Researcher: The target is a DUF6455 domain-containing protein from Pseudorhodobacter: MTNTAPCPTTTKLLSELTEKLGLPLPEMVGRGLIPAKVAAQMEQNCSACPNPAKCQSYLAAQSGKLDAPPHFCVNTRLLTFLSKTLPKAP

The starting antibody Fv, numbered sequentially along each chain: VH: EVKLEESGGGLVQPGGSMKLSCVASGFTIKHKFMNWVRQSPEKGLDWVAEITYLANRLVTHYAESVKGRFTISRDDSKNSVYLQMNNLRPEDTGIYYCTPLNSYFDYWGQGTLVTVSA VL: DVVMTQTPLSLPVSLGDQASISCRSSQSVVNIFGITLLHWFLQKPGQSPKLLIYKVSNRYSGVPERFSGSGSGTDFTLKISRVEAEDLGVYFCSQTVKYPITFGGGTKLEIK

Predicted structure:
Amino acid sequence: MTNTAPCPTTTKLLSELTEKLGLPLPEMVGRGLIPAKVAAQMEQNCSACPNPAKCQSYLAAQSGKLDAPPHFCVNTRLLTFLSKTLPKAP
Amino acid sequence: EVKLEESGGGLVQPGGSMKLSCVASGFTIKHKFMNWVRQSPEKGLDWVAEITYLANRLVTHYAESVKGRFTISRDDSKNSVYLQMNNLRPEDTGIYYCTPLNSYFDYWGQGTLVTVSA
Amino acid sequence: DVVMTQTPLSLPVSLGDQASISCRSSQSVVNIFGITLLHWFLQKPGQSPKLLIYKVSNRYSGVPERFSGSGSGTDFTLKISRVEAEDLGVYFCSQTVKYPITFGGGTKLEIK
């Protein structure tokens, strides 16, 4: 678990994205489906993201659920992996 | 205040049916892994079923002893989880708890007693 | 299914004693990320179970430091360094690595 508080804007964007993807990171960490360090890495990746405004605009334009993360997202590979893996795991 | 309240238990004859409810307050169940766990003096703690909404799909799992007889479901608008129990057997007797089983969010209701007896 | 076997079934102690409870799983309880999903619960008389230790050795919020968990593979131990009256009750181990989720049979910690 990191000692660094997440940036409020990037934490909101990651939370919105994962909500639309159906990937509730805190609950997944709590059930042990992903390591806390992996969730922390996603937050760190977002805080260093070169395109937060693009993410904000993208999410604002989405009316519903997402089946896949946007290709420009710094976390796109990991979120894609989790989306494919977790319905099959406990 | 976070709270889980189970209800719907009672006395039922073997072969009968019963529906349990669990109402959550102080948090939203939508993305939680919600579980039914039962307890009897003879068998201790016995996991029954789990429901979650994961990757935009409703995902359920059941203990083998209840598969085909019990159905876990939820209603997000009522912030509630349900357990429909059919073809009940004496070995289904116990206190039924509703719980997320989450390392960072440990809450259990007080339980509702189900007694299956001739 | 992953069978969880606890010993002893009953553990009489005097207040201030050290207590040690064993849990053995029939299979590895390590998931694909290398996380060992072995947990301990305490059920005090008349109460619902409460999480005590998660992922082998992590104390849940508000759990005193006298509780410690250890182990690896299939062998796990819960220790209480100095038993207090509030520690009395039934201890359960549990695994959440595979469905069905399973619990040990319980260990009753009671006063001699």

All structures and binding effects here are predicted, not measured.

What happens to predicted affinity with proline in place of heavy-chain Arg57 and tyrosine in place of light-chain Val97? Arg57 grazes target Ser83 and Pro87; Val97 grazes target Pro90.

Modeller: Predicted affinity falls. No reliable pose emerges, though proline may constrain CDR-H2 unfavorably.

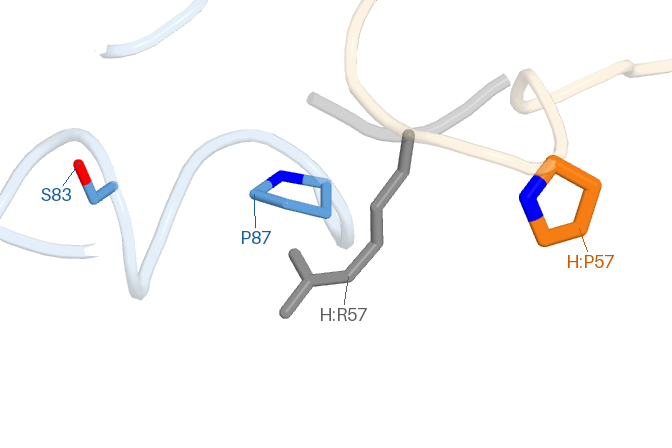
Heavy-chain Pro57 (orange) and the old arginine (gray), overlaid on the parent pose near target Ser83 and Pro87 (blue). The close-ups each come from a single predicted structure, whose polar contacts are dashed; the description keeps to bonds found in a majority of the models.

Researcher: Heavy-chain Lys30 salt-bridges target Glu19, Tyr53 hydrogen-bonds target Lys65, and Leu54 rests against target Met28 and Leu86. Do serine, alanine and glycine in their respective places weaken modelled binding?

Modeller: Yes, in the prediction, and the pose is uncertain. Shrinking all three probably sacrifices polar and hydrophobic contact together.

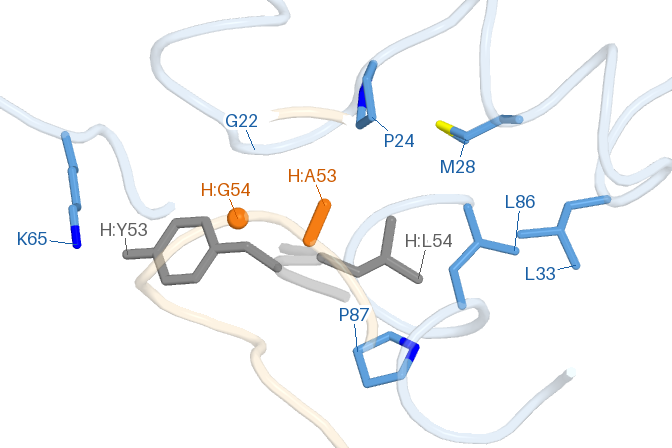
Heavy-chain Gly54 and Ala53, overlaid on the parent pose near target Met28, Lys65 and Leu86.

Researcher: Are heavy-chain tyrosine in place of Ala55, glutamine in place of Leu101 and serine in place of Tyr104 likely to hurt? The originals contact target Gly22 and Pro87, Arg31 (faintly), and Val29 and Gly30, respectively.

Modeller: No, the predicted interaction stays about the same. Tyr55 keeps the backbone bond to Gly22 and adds target Leu23 and Lys88, while Ser104 only brushes Gly30. Gains and losses may cancel.

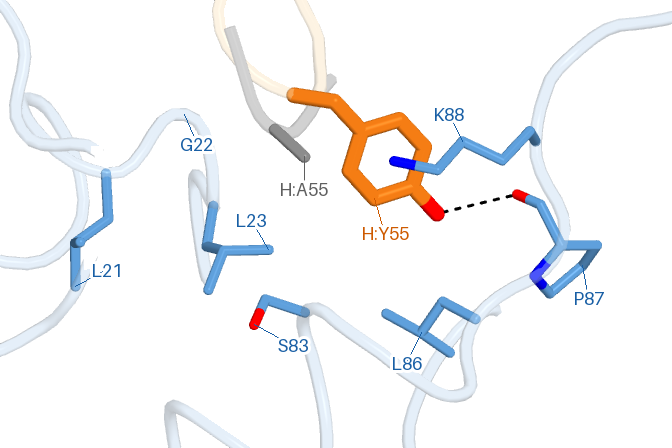
Heavy-chain Tyr55 near target Gly22, Leu23, Pro87 and Lys88.

Researcher: Is the target predicted to be bound less tightly with aspartate in place of heavy-chain Glu50, which salt-bridges target Arg31, and threonine in place of light-chain Ile32, which has no steady contact?

Modeller: Yes, less tightly by prediction, with no dependable pose. Aspartate keeps the charge but may be too short for Arg31.

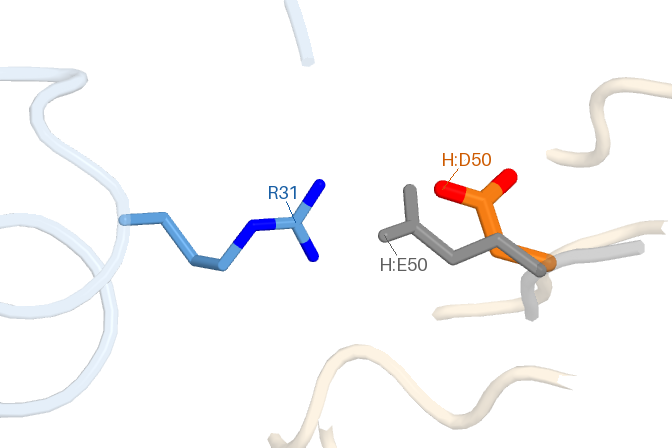
Heavy-chain Asp50 with target Arg31.

Researcher: State how heavy-chain tyrosine in place of Phe33 and histidine in place of Tyr53 alter the interaction. Phe33 lies against target Arg31 and Leu33; Tyr53 bonds to target Lys65.

Modeller: The predicted interaction is greatly diminished, and the pose is unresolved. An added hydroxyl may crowd Phe33's site, though histidine could also be responsible.

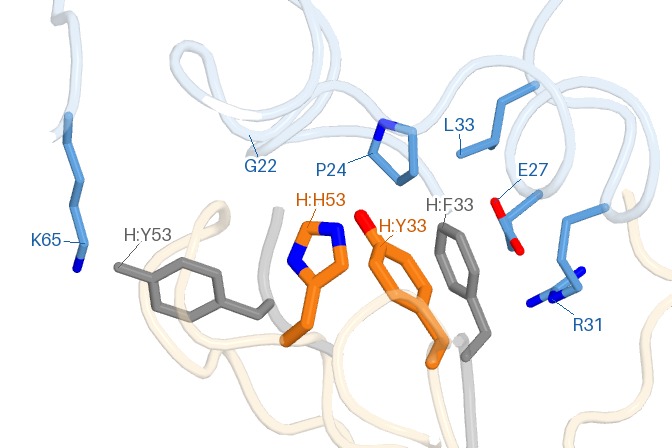
Heavy-chain Tyr33 and His53, overlaid on the parent pose near target Arg31, Leu33 and Lys65.

Researcher: What happens with valine in place of heavy-chain Leu54, beside target Met28 and Leu86, and leucine in place of light-chain Val97, which skims target Pro90?

Modeller: Computed affinity falls, without a trustworthy pose. Valine, like glycine, may fail to fill that hydrophobic patch.

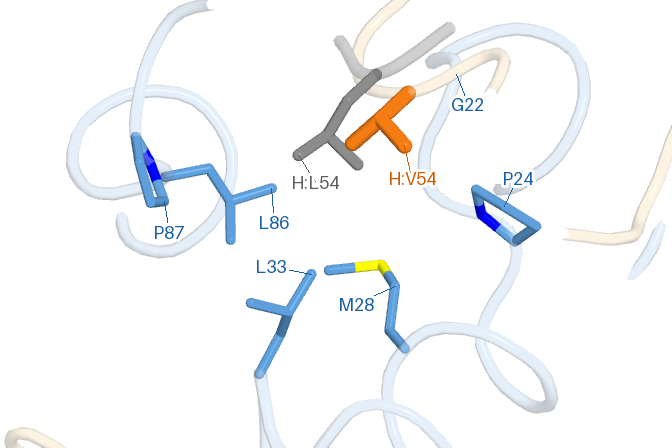
Heavy-chain Val54 near target Met28 and Leu86.

Researcher: Heavy-chain His31 hydrogen-bonds target Glu19 and touches target Pro24; light-chain Tyr99 leans on target Pro90. Do asparagine and serine in their respective places weaken computed binding?

Modeller: Yes, that is the prediction. Asn31 keeps only Pro24, Ser99 scarcely reaches Pro90, and heavy-chain Tyr53 loses its bond to target Lys65. These losses may add up.

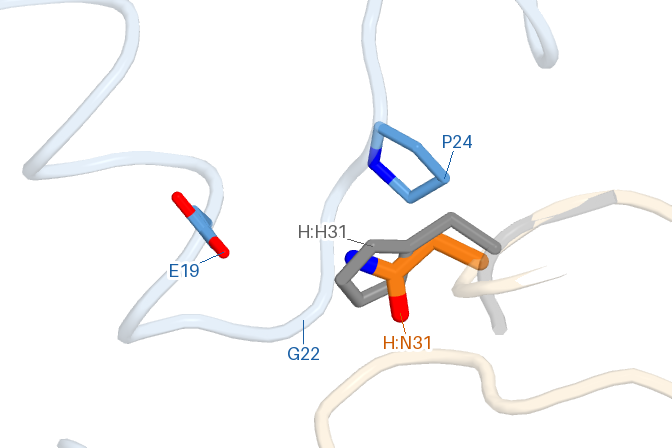
Heavy-chain Asn31 near target Glu19 and Pro24.

Researcher: Are glutamate in place of heavy-chain Tyr104 and tryptophan in place of light-chain Leu37 likely to hurt? Tyr104 covers target Val29 and Gly30; Leu37 meets target Gly32.

Modeller: Yes, they are predicted to, and no convincing pose forms. Tryptophan may be too bulky so near the target's backbone.

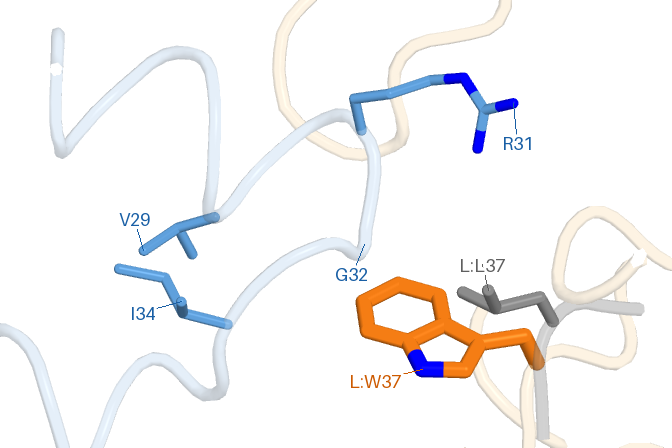
Light-chain Trp37 near target Arg31 and Gly32.

Researcher: Is binding expected to loosen with heavy-chain serine in place of His31, beside target Glu19 and Pro24, and aspartate in place of Tyr104, beside target Val29 and Gly30?

Modeller: No, it is modelled as about equally tight. Ser31 keeps Pro24, Asp104 makes only glancing contact, and heavy-chain Lys30 loses its salt bridge. The lost contacts appear dispensable, although heavy-chain His61 reaching target Pro90 may compensate.

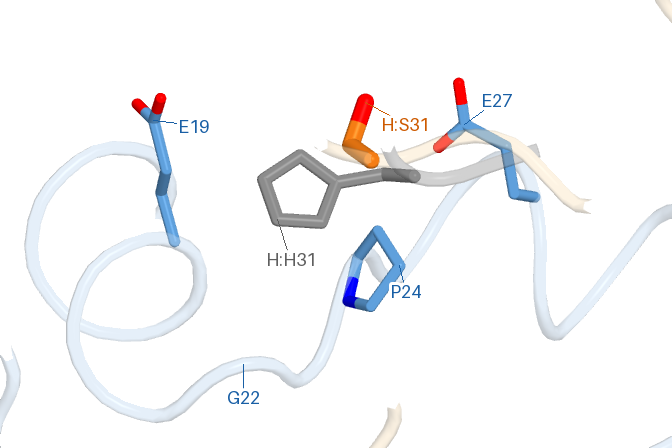
Heavy-chain Ser31 near target Glu19 and Pro24.

Researcher: State the effect of heavy-chain arginine in place of Lys32, which salt-bridges target Glu27, and glutamate in place of Tyr104, over target Val29 and Gly30.

Modeller: The predicted interaction is essentially unaltered. Arg32 preserves the bridge, Glu104 touches Gly30, and heavy-chain Phe33 and Asn102 gain hydrogen bonds to Glu27. Glutamate's tolerance here points toward tryptophan as the earlier problem.

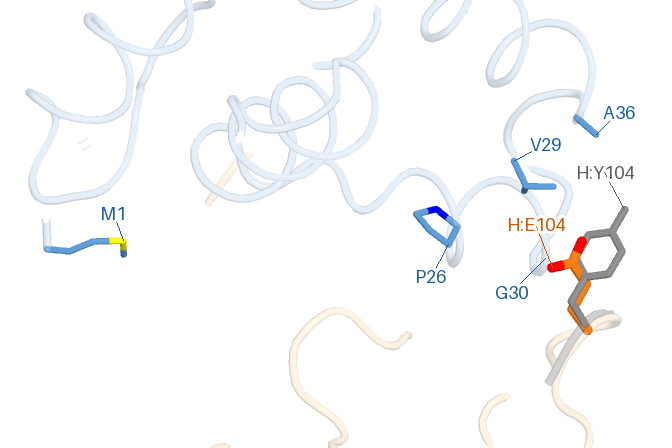
Heavy-chain Glu104 near target Val29 and Gly30.

Researcher: What happens with leucine in place of heavy-chain Phe33, isoleucine in place of heavy-chain Leu54 and serine in place of light-chain Tyr99? The originals touch target Arg31 and Leu33, Met28 and Leu86, and Pro90, respectively.

Modeller: Predicted affinity falls sharply, leaving no credible pose. Positions 33 and 54 may need particular shapes beyond mere hydrophobicity, though neither is changed alone.

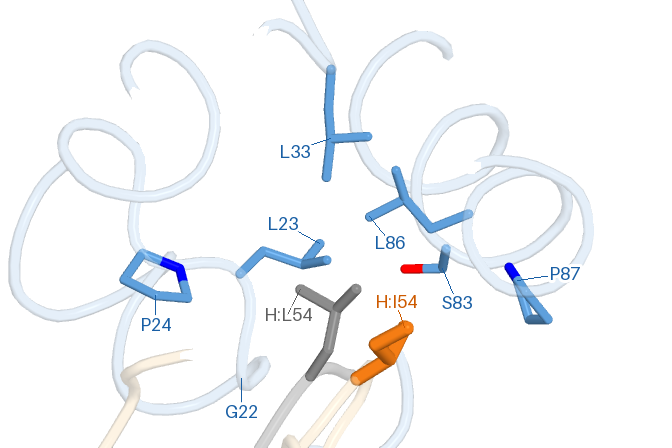
Heavy-chain Ile54 near target Leu33 and Leu86.

Researcher: Does modelled binding weaken with isoleucine in place of heavy-chain Tyr104, plus light-chain tyrosine in place of Phe33 and alanine in place of Val56? Tyr104 contacts target Val29 and Gly30, Phe33 spans target Leu33 to Pro35, and Val56 has no steady partner.

Modeller: No, predicted binding strengthens, and this variant becomes the parent sequence. Ile104 shifts to target Pro26 and Glu27, Tyr33 keeps Leu33 and Pro35, and heavy-chain Asn102 bonds to Glu27's backbone. CDR-H3 may sit better, despite lost bonds to target Gly30 and Lys65.

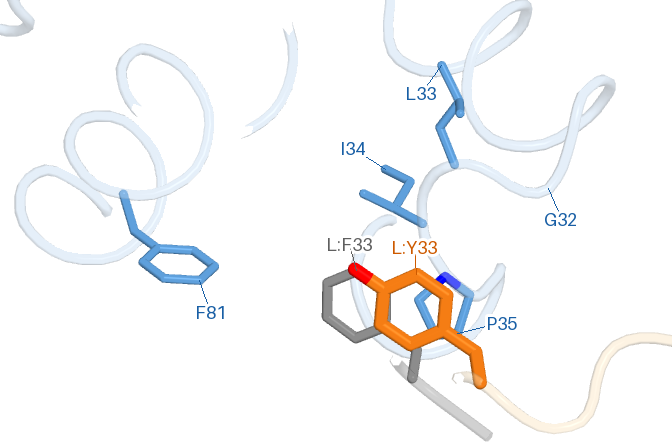
Light-chain Tyr33 near target Leu33, Ile34 and Pro35.

Researcher: Are valine in place of heavy-chain Leu101 and phenylalanine in place of light-chain Tyr99 likely to hurt? Leu101 brushes target Arg31, which Tyr99 now hydrogen-bonds.

Modeller: No, they are predicted to help, and both carry forward. Val101 forms a backbone hydrogen bond with Arg31, while Phe99 only grazes it. That exchange may suit the arginine, although contacts with target Glu27 and Gly30 thin out.

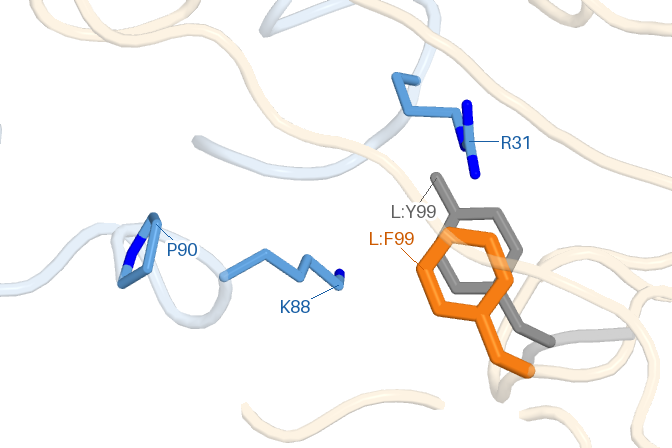
Light-chain Phe99 near target Arg31 and Pro90.

Researcher: Will predicted binding loosen with alanine in place of heavy-chain Leu58, which lacks steady contact, and asparagine in place of light-chain Lys55, which hydrogen-bonds target Val29's backbone?

Modeller: Yes, it is expected to loosen. Neither new residue holds the target, and heavy-chain Val101 loses its bond to target Arg31. Asparagine probably lacks lysine's reach.

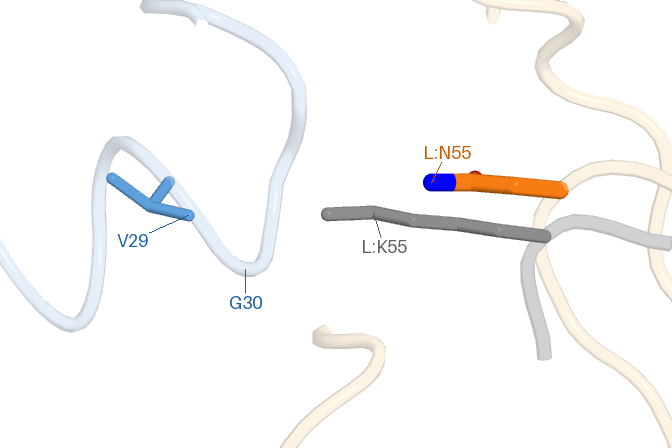
Light-chain Asn55 near target Val29 and Gly30.

Researcher: State the effect of heavy-chain glutamate in place of Lys30, which salt-bridges target Glu19, and aspartate in place of Asn102, which skims target Gly30 and Arg31.

Modeller: The predicted interaction is enhanced, so both are kept. Glu30 bridges to target Lys65, perhaps a better-placed partner, while heavy-chain His31 loses its bond to Glu19. Asp102 sits against like-charged target Glu27, which does not explain a gain.

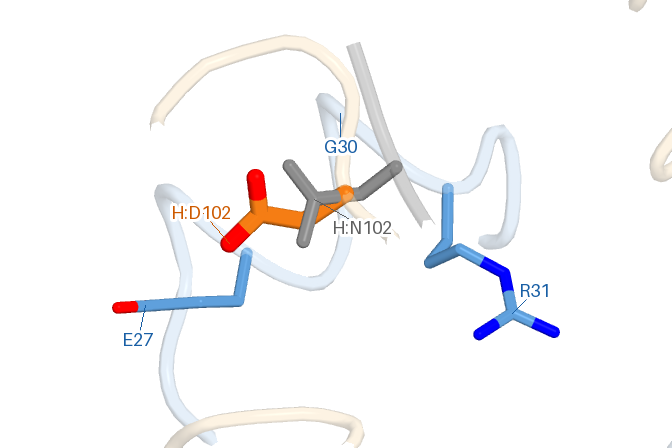
Heavy-chain Asp102 near target Glu27, Gly30 and Arg31.

Researcher: Which design is best overall?

Modeller: This last variant, with a confidently modelled interface and far better predicted binding than the start: VH: EVKLEESGGGLVQPGGSMKLSCVASGFTIEHKFMNWVRQSPEKGLDWVAEITYLANRLVTHYAESVKGRFTISRDDSKNSVYLQMNNLRPEDTGIYYCTPVDSIFDYWGQGTLVTVSA VL: DVVMTQTPLSLPVSLGDQASISCRSSQSVVNIYGITLLHWFLQKPGQSPKLLIYKASNRYSGVPERFSGSGSGTDFTLKISRVEAEDLGVYFCSQTVKFPITFGGGTKLEIK

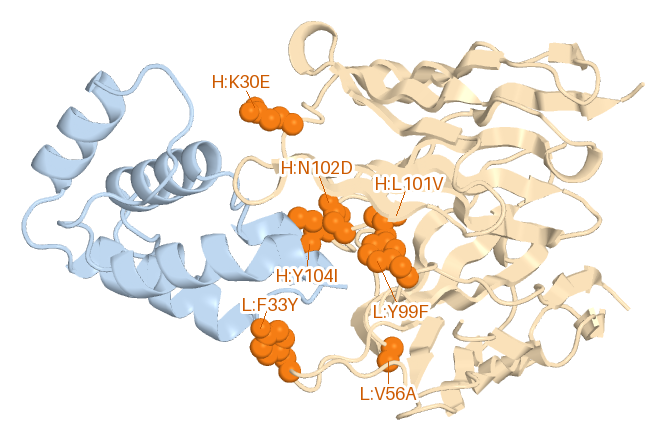
The final complex, target pale blue and binder pale orange, with changed side chains as orange spheres.

Researcher: What does this target want from a binder?

Modeller: The predictions favor heavy-chain Phe33 against target Arg31 and Leu33, and heavy-chain Leu54 against target Met28 and Leu86. Around these they favor complementary charges: heavy-chain Glu50 for target Arg31, a basic residue at 32 for target Glu27, and Glu30 for target Lys65. Heavy-chain Ala55, Asn56 and light-chain Lys55 hydrogen-bond the target's backbone, and an aromatic at light-chain 33 covers target Leu33 and Pro35.

Heavy-chain 104 tolerates variety, with isoleucine there and valine at 101 in the best design. The predictions discourage reshaping heavy-chain 33 or 54, shortening heavy-chain Glu50 or light-chain Lys55, proline at heavy-chain 57 and bulk at light-chain 37. Every variant combines substitutions, so each individual preference remains an inference.